The binder, an antibody Fv, covered a surface near the amino terminus of a leucine-rich repeat protein from Leptospira borgpetersenii. That surface included a hydrophobic patch, a short strand with its adjoining loop, and several charged side chains.

Target sequence: MGRHIRTLPKEIVQLQRLQDLFLSGNRFIKLPKEIGQLQNLRELDLSENQLTNLPNEIGQLQNLRELDLSENNFSPQERKKIQNLLPNCEITWDK

Starting design: VH: QVQLQQSGGGLVQPGGSMKIFCAASGFTFIVLNFDWVRQSPEKGLEWVAEIRSVLFGLETYYAESVKGRFTITRDDSKSRMSLQMNSLRAEDTGIYYCSGYDSKFDYWGQGTTVTVSS VL: DIQLTQTPLSLPVSLGDQASISCRSSQSLQFSPSLNRLHWYLQKPGQSPKLLIYKASNRYSGVPDRFSGSGSGTDFTLKISSVEAEDLGVYFCSQSLDDRTFGGGTKLEIK

A model of the two together, with the target as the first chain:
């Protein structure tokens, strides 16, 4: 489990008061749907991971202002889907 | 901003035990990983132990020189991290720093001195 | 069990000089194609270490732009373009690829 974690645990639901979450430079391949329960998030940095998609529940983050997804493996189709889920969020795809 | 405040330390005889603490102000304690790093004139900066955040499974890791003698723990509800040191040796003498980090921020406590001497 | 070797051990300078400090790792510190887990710290007398450069080349918040880091794999360099009095102290490289380890330090001092 420990050093080779590739998925955020569902226990992230314990962090609902967070406004900022910085997870750059890990080996994450996916996020749990529970990410959508972090309703107070304003900034999320997931850059430099191995993500190819995000759960649709990412669109539940109504206060999210900045999302850094640079240096991951998103297809153009997935980028469009995420932009539609978060139309008012500034998303960084490339650096 | 997170600030790390350390407490504990002092003089202890070889073979003795001591517990040192690191407390944080601020909400972000629960997402941080924490290290203990010690410093002596002979060895410079030496990593001692790490405890990972709940985001990484609360895993613990120890330097070979302290395995079986030291225990790192955290209490996220109190924003406090601690190091229990047993079977202390003269070579454990030094300034002990707690350090907390995520992918963006790096925080260090002020240091506390542990002296192991008869 | 990654060993970091810093050179030089002592670097005497005059204020305004350029300074260059090297860190060599016994193993590659490359975590991904664009990411090396090598960091630089400054420790001033009586203080805890303070982060200057993370991931080989990124300046930490509040660090002046006269500090720059470069390198990849096993060889890394910290440069100070024009040394100021507040820059004096001991510089450490550190790696975070697995267990955290530190170089032996480089003392930057007035000659």
């Amino acid at each position: 489990m420990g050093r080779h974690i590739r998925t955020l645990p569902k226990e992230i639901v314990q962090l609902q008061r967070l406004q900022d979450l910085f997870l750059s430079g890990n080996r994450f391949i996916k996020l749990p749907k529970e990410i959508g329960q972090l309703q107070n998030l304003r900034e999320l940095d997931l850059s430099e991971n191995q993500l190819t998609n995000l759960p649709n529940e990412i669109g539940q983050l109504q206060n999210l202002r900045e999302l850094d997804l640079s240096e991951n493996n998103f297809s153009p189709q997935e980028r469009k889907k995420i932009q539609n889920l978060l139309p008012n969020c500034e998303i960084t795809w490339d650096k | 901003q997170v600030q790390l405040q350390q407490s504990g330390g002092g003089l202890v005889q070889p073979g003795g035990s001591m517990k040192i603490f690191c407390a944080a102000s601020g909400f972000t304690f629960i997402v941080l990983n924490f290290d203990w790093v010690r410093q002596s004139p002979e060895k410079g900066l030496e990593w001692v132990a790490e405890i990972r955040s709940v985001l990484f499974g609360l895993e613990t890791y120890y330097a070979e020189s302290v395995k079986g003698r030291f225990t790192i723990t955290r209490d996220d509800s109190k924003s406090r991290m601690s190091l229990q040191m047993n079977s202390l040796r003269a070579e454990d003498t030094g300034i002990y720093y707690c350090s907390g980090y995520d992918s963006k921020f790096d925080y260090w406590g002020q240091g506390t001195t542990v002296t192991v001497s008869s | 069990d990654i060993q970091l070797t810093q050179t030089p051990l002592s670097l005497p300078v005059s204020l305004g000089d350029q300074a260059s400090i090297s860190c060599r790792s016994s193993q590659s510190l490359q975590f991904s194609p664009s990411l090396n887990r090598l960091h630089w710290y400054l420790q001033k007398p009586g203080q805890s270490p303070k982060l200057l450069i993370y991931k080989a080349s990124n300046r930490y918040s509040g660090v002046p732009d006269r500090f720059s880091g470069s390198g990849s794999g096993t060889d890394f360099t910290l440069k100070i373009s024009s040394v100021e009095a507040e820059d004096l102290g001991v510089y450490f490289c550190s790696q975070s690829l697995d267990d955290r380890t530190f170089g032996g330090g480089t003392k930057l001092e007035i000659k």

Numbering is sequential along each chain. Binder residues are marked heavy or light, and unmarked residues belong to the target. All structures and binding outcomes here came from prediction, and none was measured experimentally.

## Mutant 1

Heavy L55Y/light L35Y was predicted to bind much worse than the starting design. Heavy L55 had nestled against L8, I12 and L15, and tyrosine lost L8, perhaps because its ring fitted the patch poorly. Light Y35 added contact with E71 and a hydrogen bond to K95, but heavy F27 left R17 and L18.

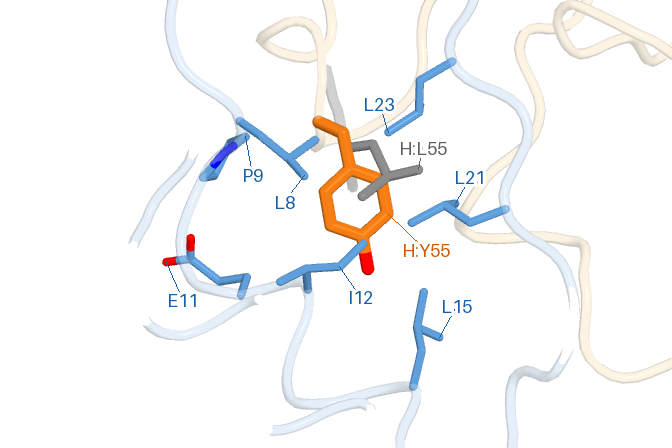
Heavy L55Y near L8, I12 and L15, with the old side chain gray, the new one orange and target residues blue. Throughout, dashed lines are the polar contacts of just the one model drawn; the text goes by what most predictions agree on, which may be fewer bonds.

## Mutant 2

Heavy V31A/L55Y/K104Q/light S34Y was strongly disfavored by the calculation. No reliable pose emerged, so the new contacts were unknown. The original residues had touched L15 and L18 (heavy V31), the hydrophobic patch (heavy L55), F22 (heavy K104) and E71 (light S34).

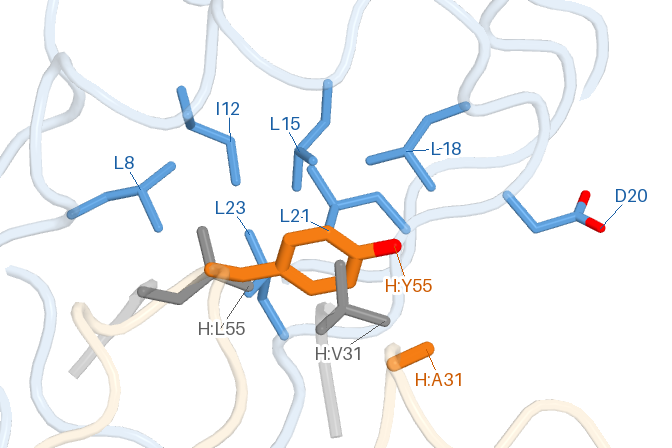
Heavy L55Y and V31A with L8, I12, L15 and L18.

## Mutant 3

With heavy F27E/V54N, predicted affinity decreased. In CDR-H1, heavy E27 formed a salt bridge with R17 but gave up the phenylalanine's contact with L18, while heavy 54 still only grazed the target. The ion pair may have been too exposed to repay the lost nonpolar contact.

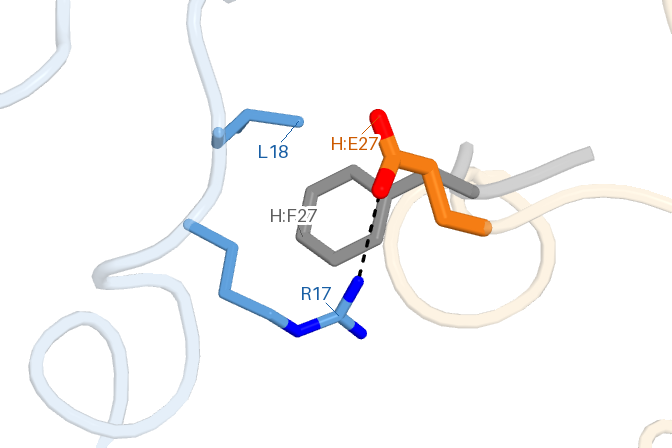
Heavy F27E beside R17 and L18.

## Mutant 4

Heavy L55K/F105Y/light F31L/L35A was predicted to bind far worse. Heavy K55 abandoned the hydrophobic patch for L23 and a hydrogen bond to the F22 backbone. The smaller light-chain residues largely withdrew from N26, R27 and E48, whereas heavy Y105 stayed against F22. Lost packing was a plausible cause.

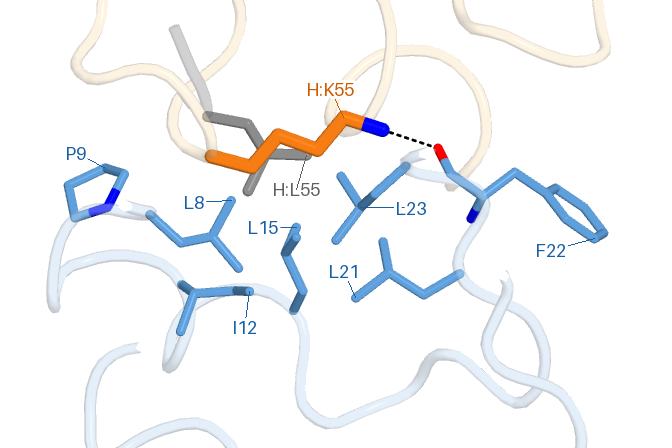
Heavy L55K with L8, I12, L15, F22 and L23.

## Mutant 5

The calculation favored heavy F105Y/light R37K, which became the working design. Both substitutions were conservative: heavy Y105 kept an aromatic ring against F22, and light K37 still hydrogen-bonded to the G25 backbone. Elsewhere, heavy F56 gained I5 and heavy F27 lost L18. These small shifts did not clearly explain the gain.

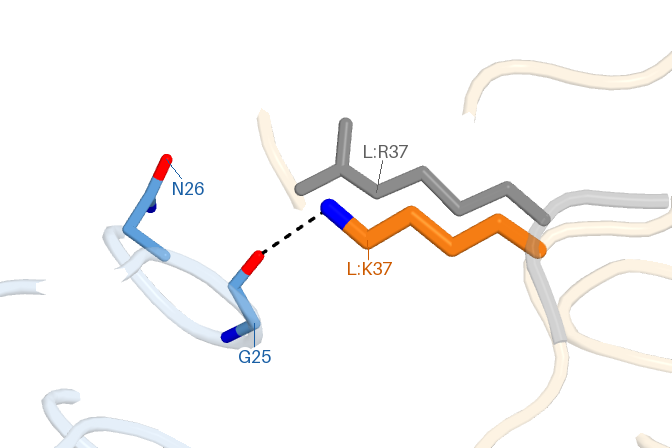
Light R37K beside G25 and N26.

## Mutant 6

Heavy K104N/light K55Y lowered predicted affinity. Heavy N104 still touched F22, but light Y55, in CDR-L2, lost the lysine's salt bridge with E48 and hydrogen bond to S24. Light S34 switched from E71 to E48. Removing positive charge from this acidic region probably contributed.

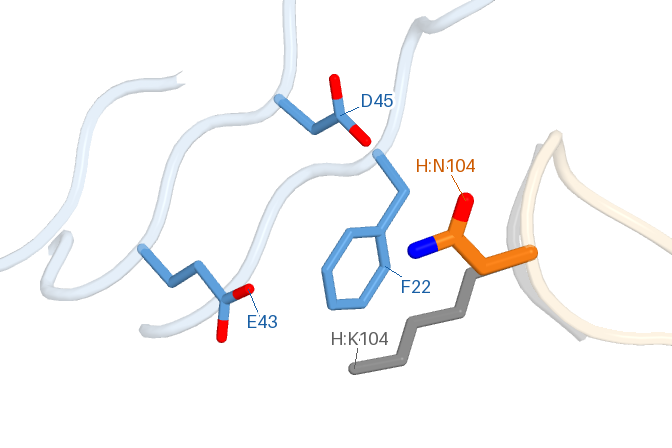
Heavy K104N with F22, E43 and D45.

## Mutant 7

For heavy D102G/S103L, predicted affinity fell sharply. Heavy S103, in CDR-H3, had hydrogen-bonded to the backbone of F22, L23 and S24, whereas leucine merely lay against F22. Heavy G102 lost the aspartate's contact with F22. A small hydroxyl suits exposed backbone, and leucine has no such group.

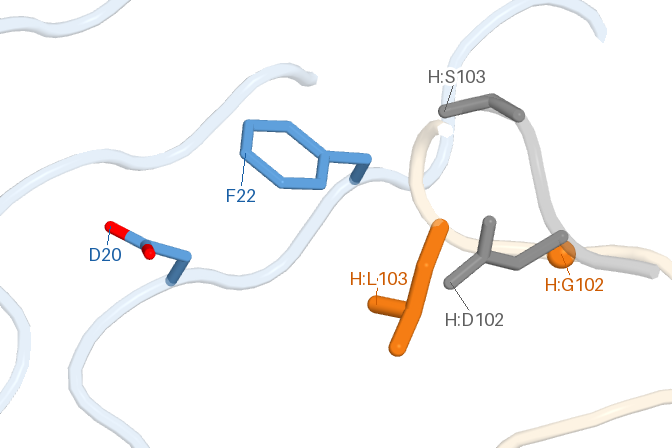
Heavy S103L and D102G near D20 and F22, with the old binder laid onto the new pose.

## Mutant 8

Heavy I30P/K104S/light S34T was disfavored by the calculation. The new residues kept their predecessors' partners, L15, F22 and E71 respectively, so the contacts left the decline unexplained. Proline may have constrained CDR-H1, or the lysine's charge may have been missed near E43 and D45.

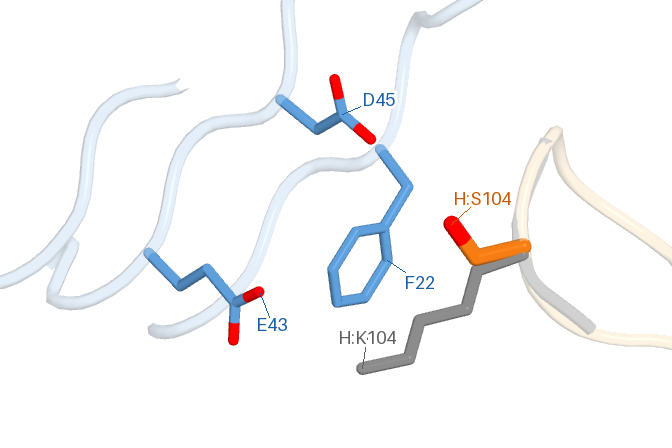
Heavy K104S with F22, E43 and D45.

## Mutant 9

Heavy V54I/G57L/light D99N was predicted to bind better and was carried forward. Heavy L57 reached I5 and P9, where glycine had made no lasting contact, and heavy I54 settled against E11. Light N99 exchanged a salt bridge with R3 for a hydrogen bond, and heavy E59 picked up M1 and G2. Wider hydrophobic coverage by CDR-H2 was a likely contributor.

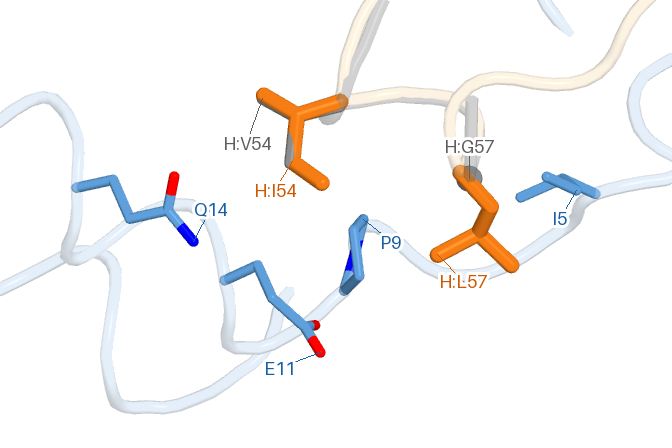
Heavy V54I and G57L with I5, P9, E11 and Q14.

## Mutant 10

Heavy L55V/S103D/light F31S caused a large decrease in predicted affinity. Heavy V55 left the hydrophobic patch for L23, and light S31 lost the ring's contact with G25, N26 and R27. Heavy D103 hydrogen-bonded to N26 in place of the backbone from F22 to S24. A new salt bridge between heavy K104 and E43 apparently could not compensate.

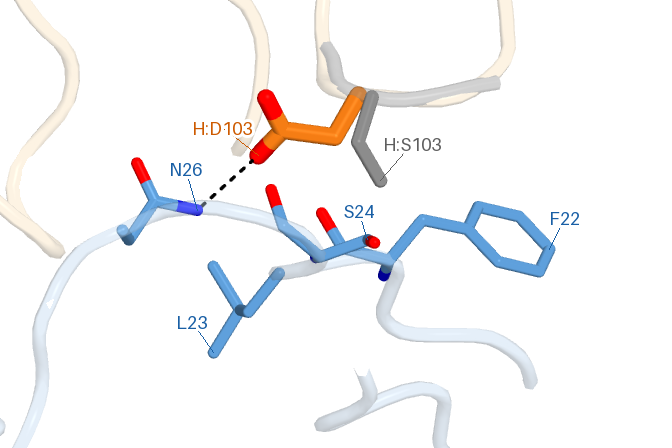
Heavy S103D with F22, L23, S24 and N26.

## Mutant 11

Heavy R52Q/light D98G left predicted affinity essentially unchanged and was not kept. Light G98 lost the aspartate's salt bridge with R3, and heavy E59 released M1 and G2. Heavy Q52 only brushed R3, as the arginine had. Removing a positive charge near R3 may have offset the losses, or these contacts mattered little.

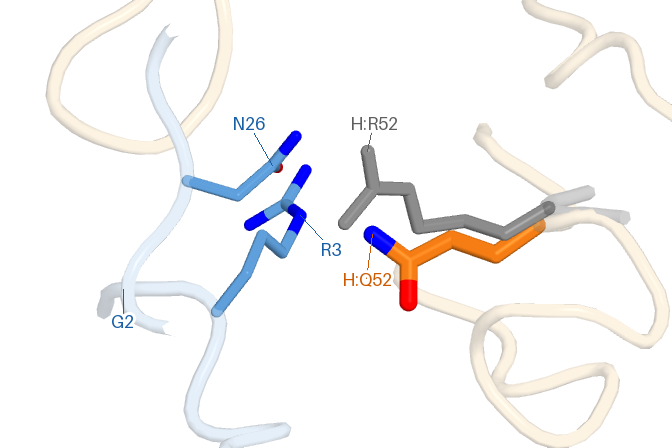
Heavy R52Q near G2, R3 and N26.

## Mutant 12

Heavy D102Q/K104F was predicted to bind worse. Heavy Q102 gained a hydrogen bond to the F22 backbone, but heavy S103 lost its own bond there. Heavy F104 left F22 and only skimmed S24 and E48, suggesting that a ring suited this acidic neighborhood less well than lysine.

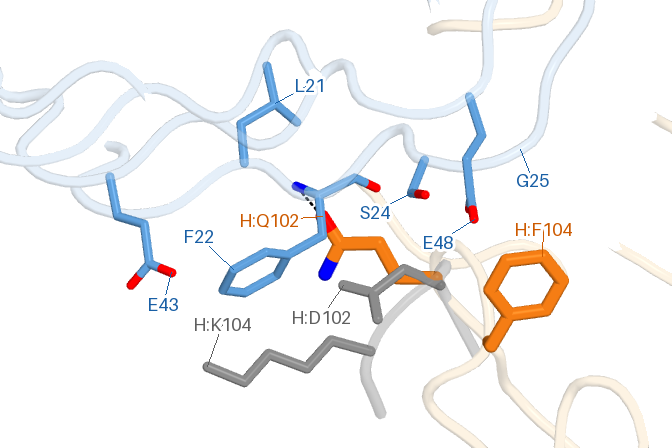
Heavy D102Q and K104F with F22, S24, E43 and E48.

## Mutant 13

With heavy L32F/R52Q/light S34T/D98G, predicted affinity increased, and this became the working design. The changes around R3 repeated those of the neutral mutant 11, pointing to heavy L32F, light S34T or both. Yet heavy 32 made no persistent target contact before or after, and light T34 simply kept the hydrogen bond to E71. An indirect effect on loop shape was possible.

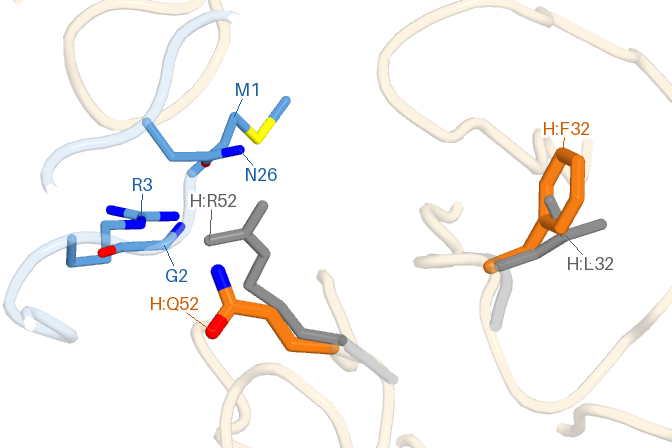
Heavy R52Q and L32F, with M1, G2, R3 and N26 drawn.

## Mutant 14

Heavy L57M/light S96W was neither favored nor disfavored by the calculation and was set aside. Methionine, also nonpolar, covered I5 and P9 as leucine had. Light W96 reached M1, which serine had not, with no evident benefit.

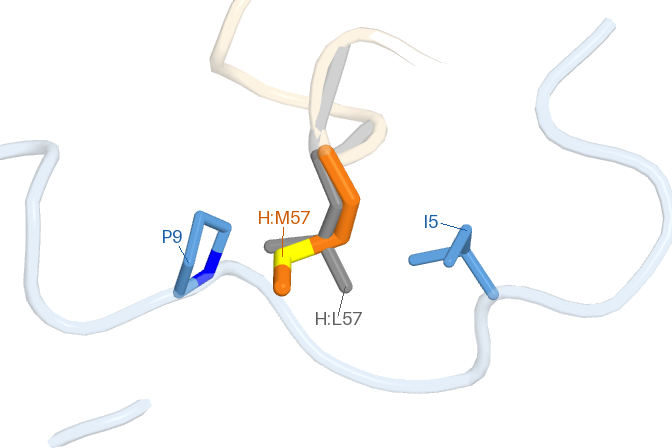
Heavy L57M beside I5 and P9.

## Mutant 15

The calculation heavily disfavored heavy L55I/F56E/S103D/Y105A. Heavy E56 lost the ring's contacts with I5, L23, N26 and F28, heavy A105 lost F22, and heavy I55 traded L8 for L23. Heavy D103 gave up the backbone hydrogen bonds and sat near the like-charged D45. With so much disrupted, no single substitution could be blamed.

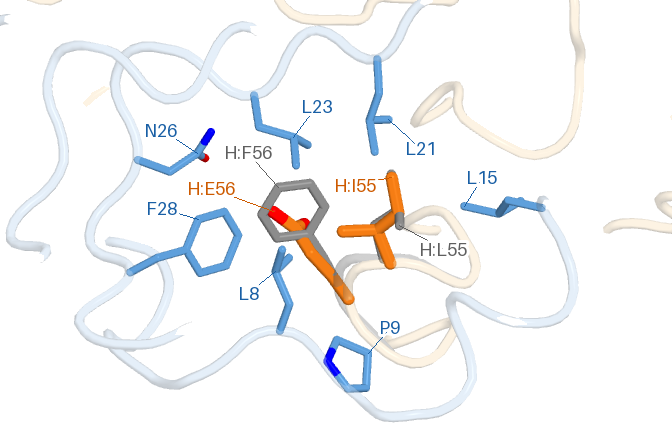
Heavy L55I and F56E with L8, L15, L23, N26 and F28.

## Mutant 16

Heavy I54V/light T34N was predicted to bind about as well as the working design and was not adopted. Heavy V54 drew back from E11, and light N34 lost the hydrogen bond to E71. Both contacts therefore appeared dispensable.

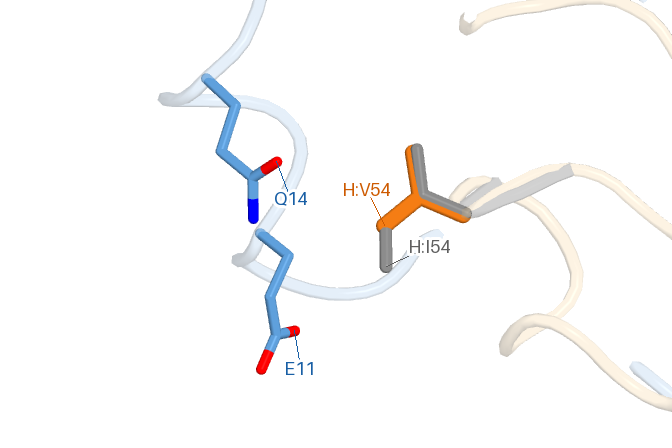
Heavy I54V near E11 and Q14.

## The design and its target

The best design was mutant 13, predicted to bind far better than the start. It carried heavy L32F/R52Q/V54I/G57L/F105Y and light S34T/R37K/D98G/D99N.

Final design: VH: QVQLQQSGGGLVQPGGSMKIFCAASGFTFIVFNFDWVRQSPEKGLEWVAEIQSILFLLETYYAESVKGRFTITRDDSKSRMSLQMNSLRAEDTGIYYCSGYDSKYDYWGQGTTVTVSS VL: DIQLTQTPLSLPVSLGDQASISCRSSQSLQFSPTLNKLHWYLQKPGQSPKLLIYKASNRYSGVPDRFSGSGSGTDFTLKISSVEAEDLGVYFCSQSLGNRTFGGGTKLEIK

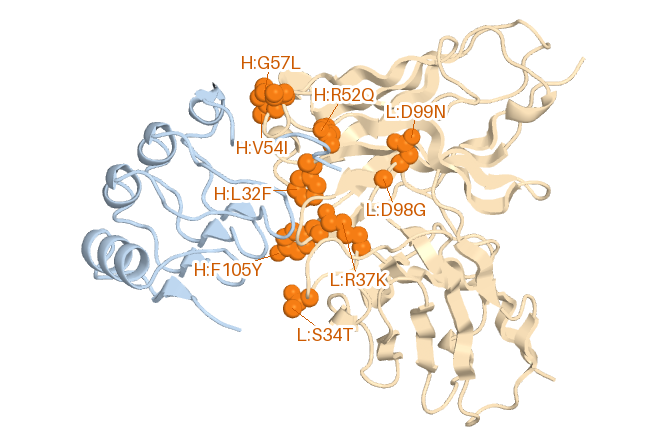
The final complex, with the target pale blue, the binder pale orange and side chains that differ from the start as orange spheres.

Because substitutions always came in groups, preferences at single positions remained inferences. The predictions favored a hydrophobic CDR-H2: leucine at heavy 55 against L8 and L15, phenylalanine at heavy 56 against L23 and F28, and leucine or methionine at heavy 57 over I5 and P9. Along the strand, they favored serine at heavy 103 for backbone hydrogen bonds, with lysine at heavy 104 and an aromatic ring at heavy 105 beside F22. On the light chain, they favored phenylalanine at 31 against the G25 to R27 loop, and lysines at 37 and 55 for the G25 backbone and E48.

Contacts with M1, E11 and E71 seemed optional. Every mutant that replaced heavy L55, S103 or K104 was disfavored, so the predictions argued against those changes, and against trading nonpolar packing for charged side chains.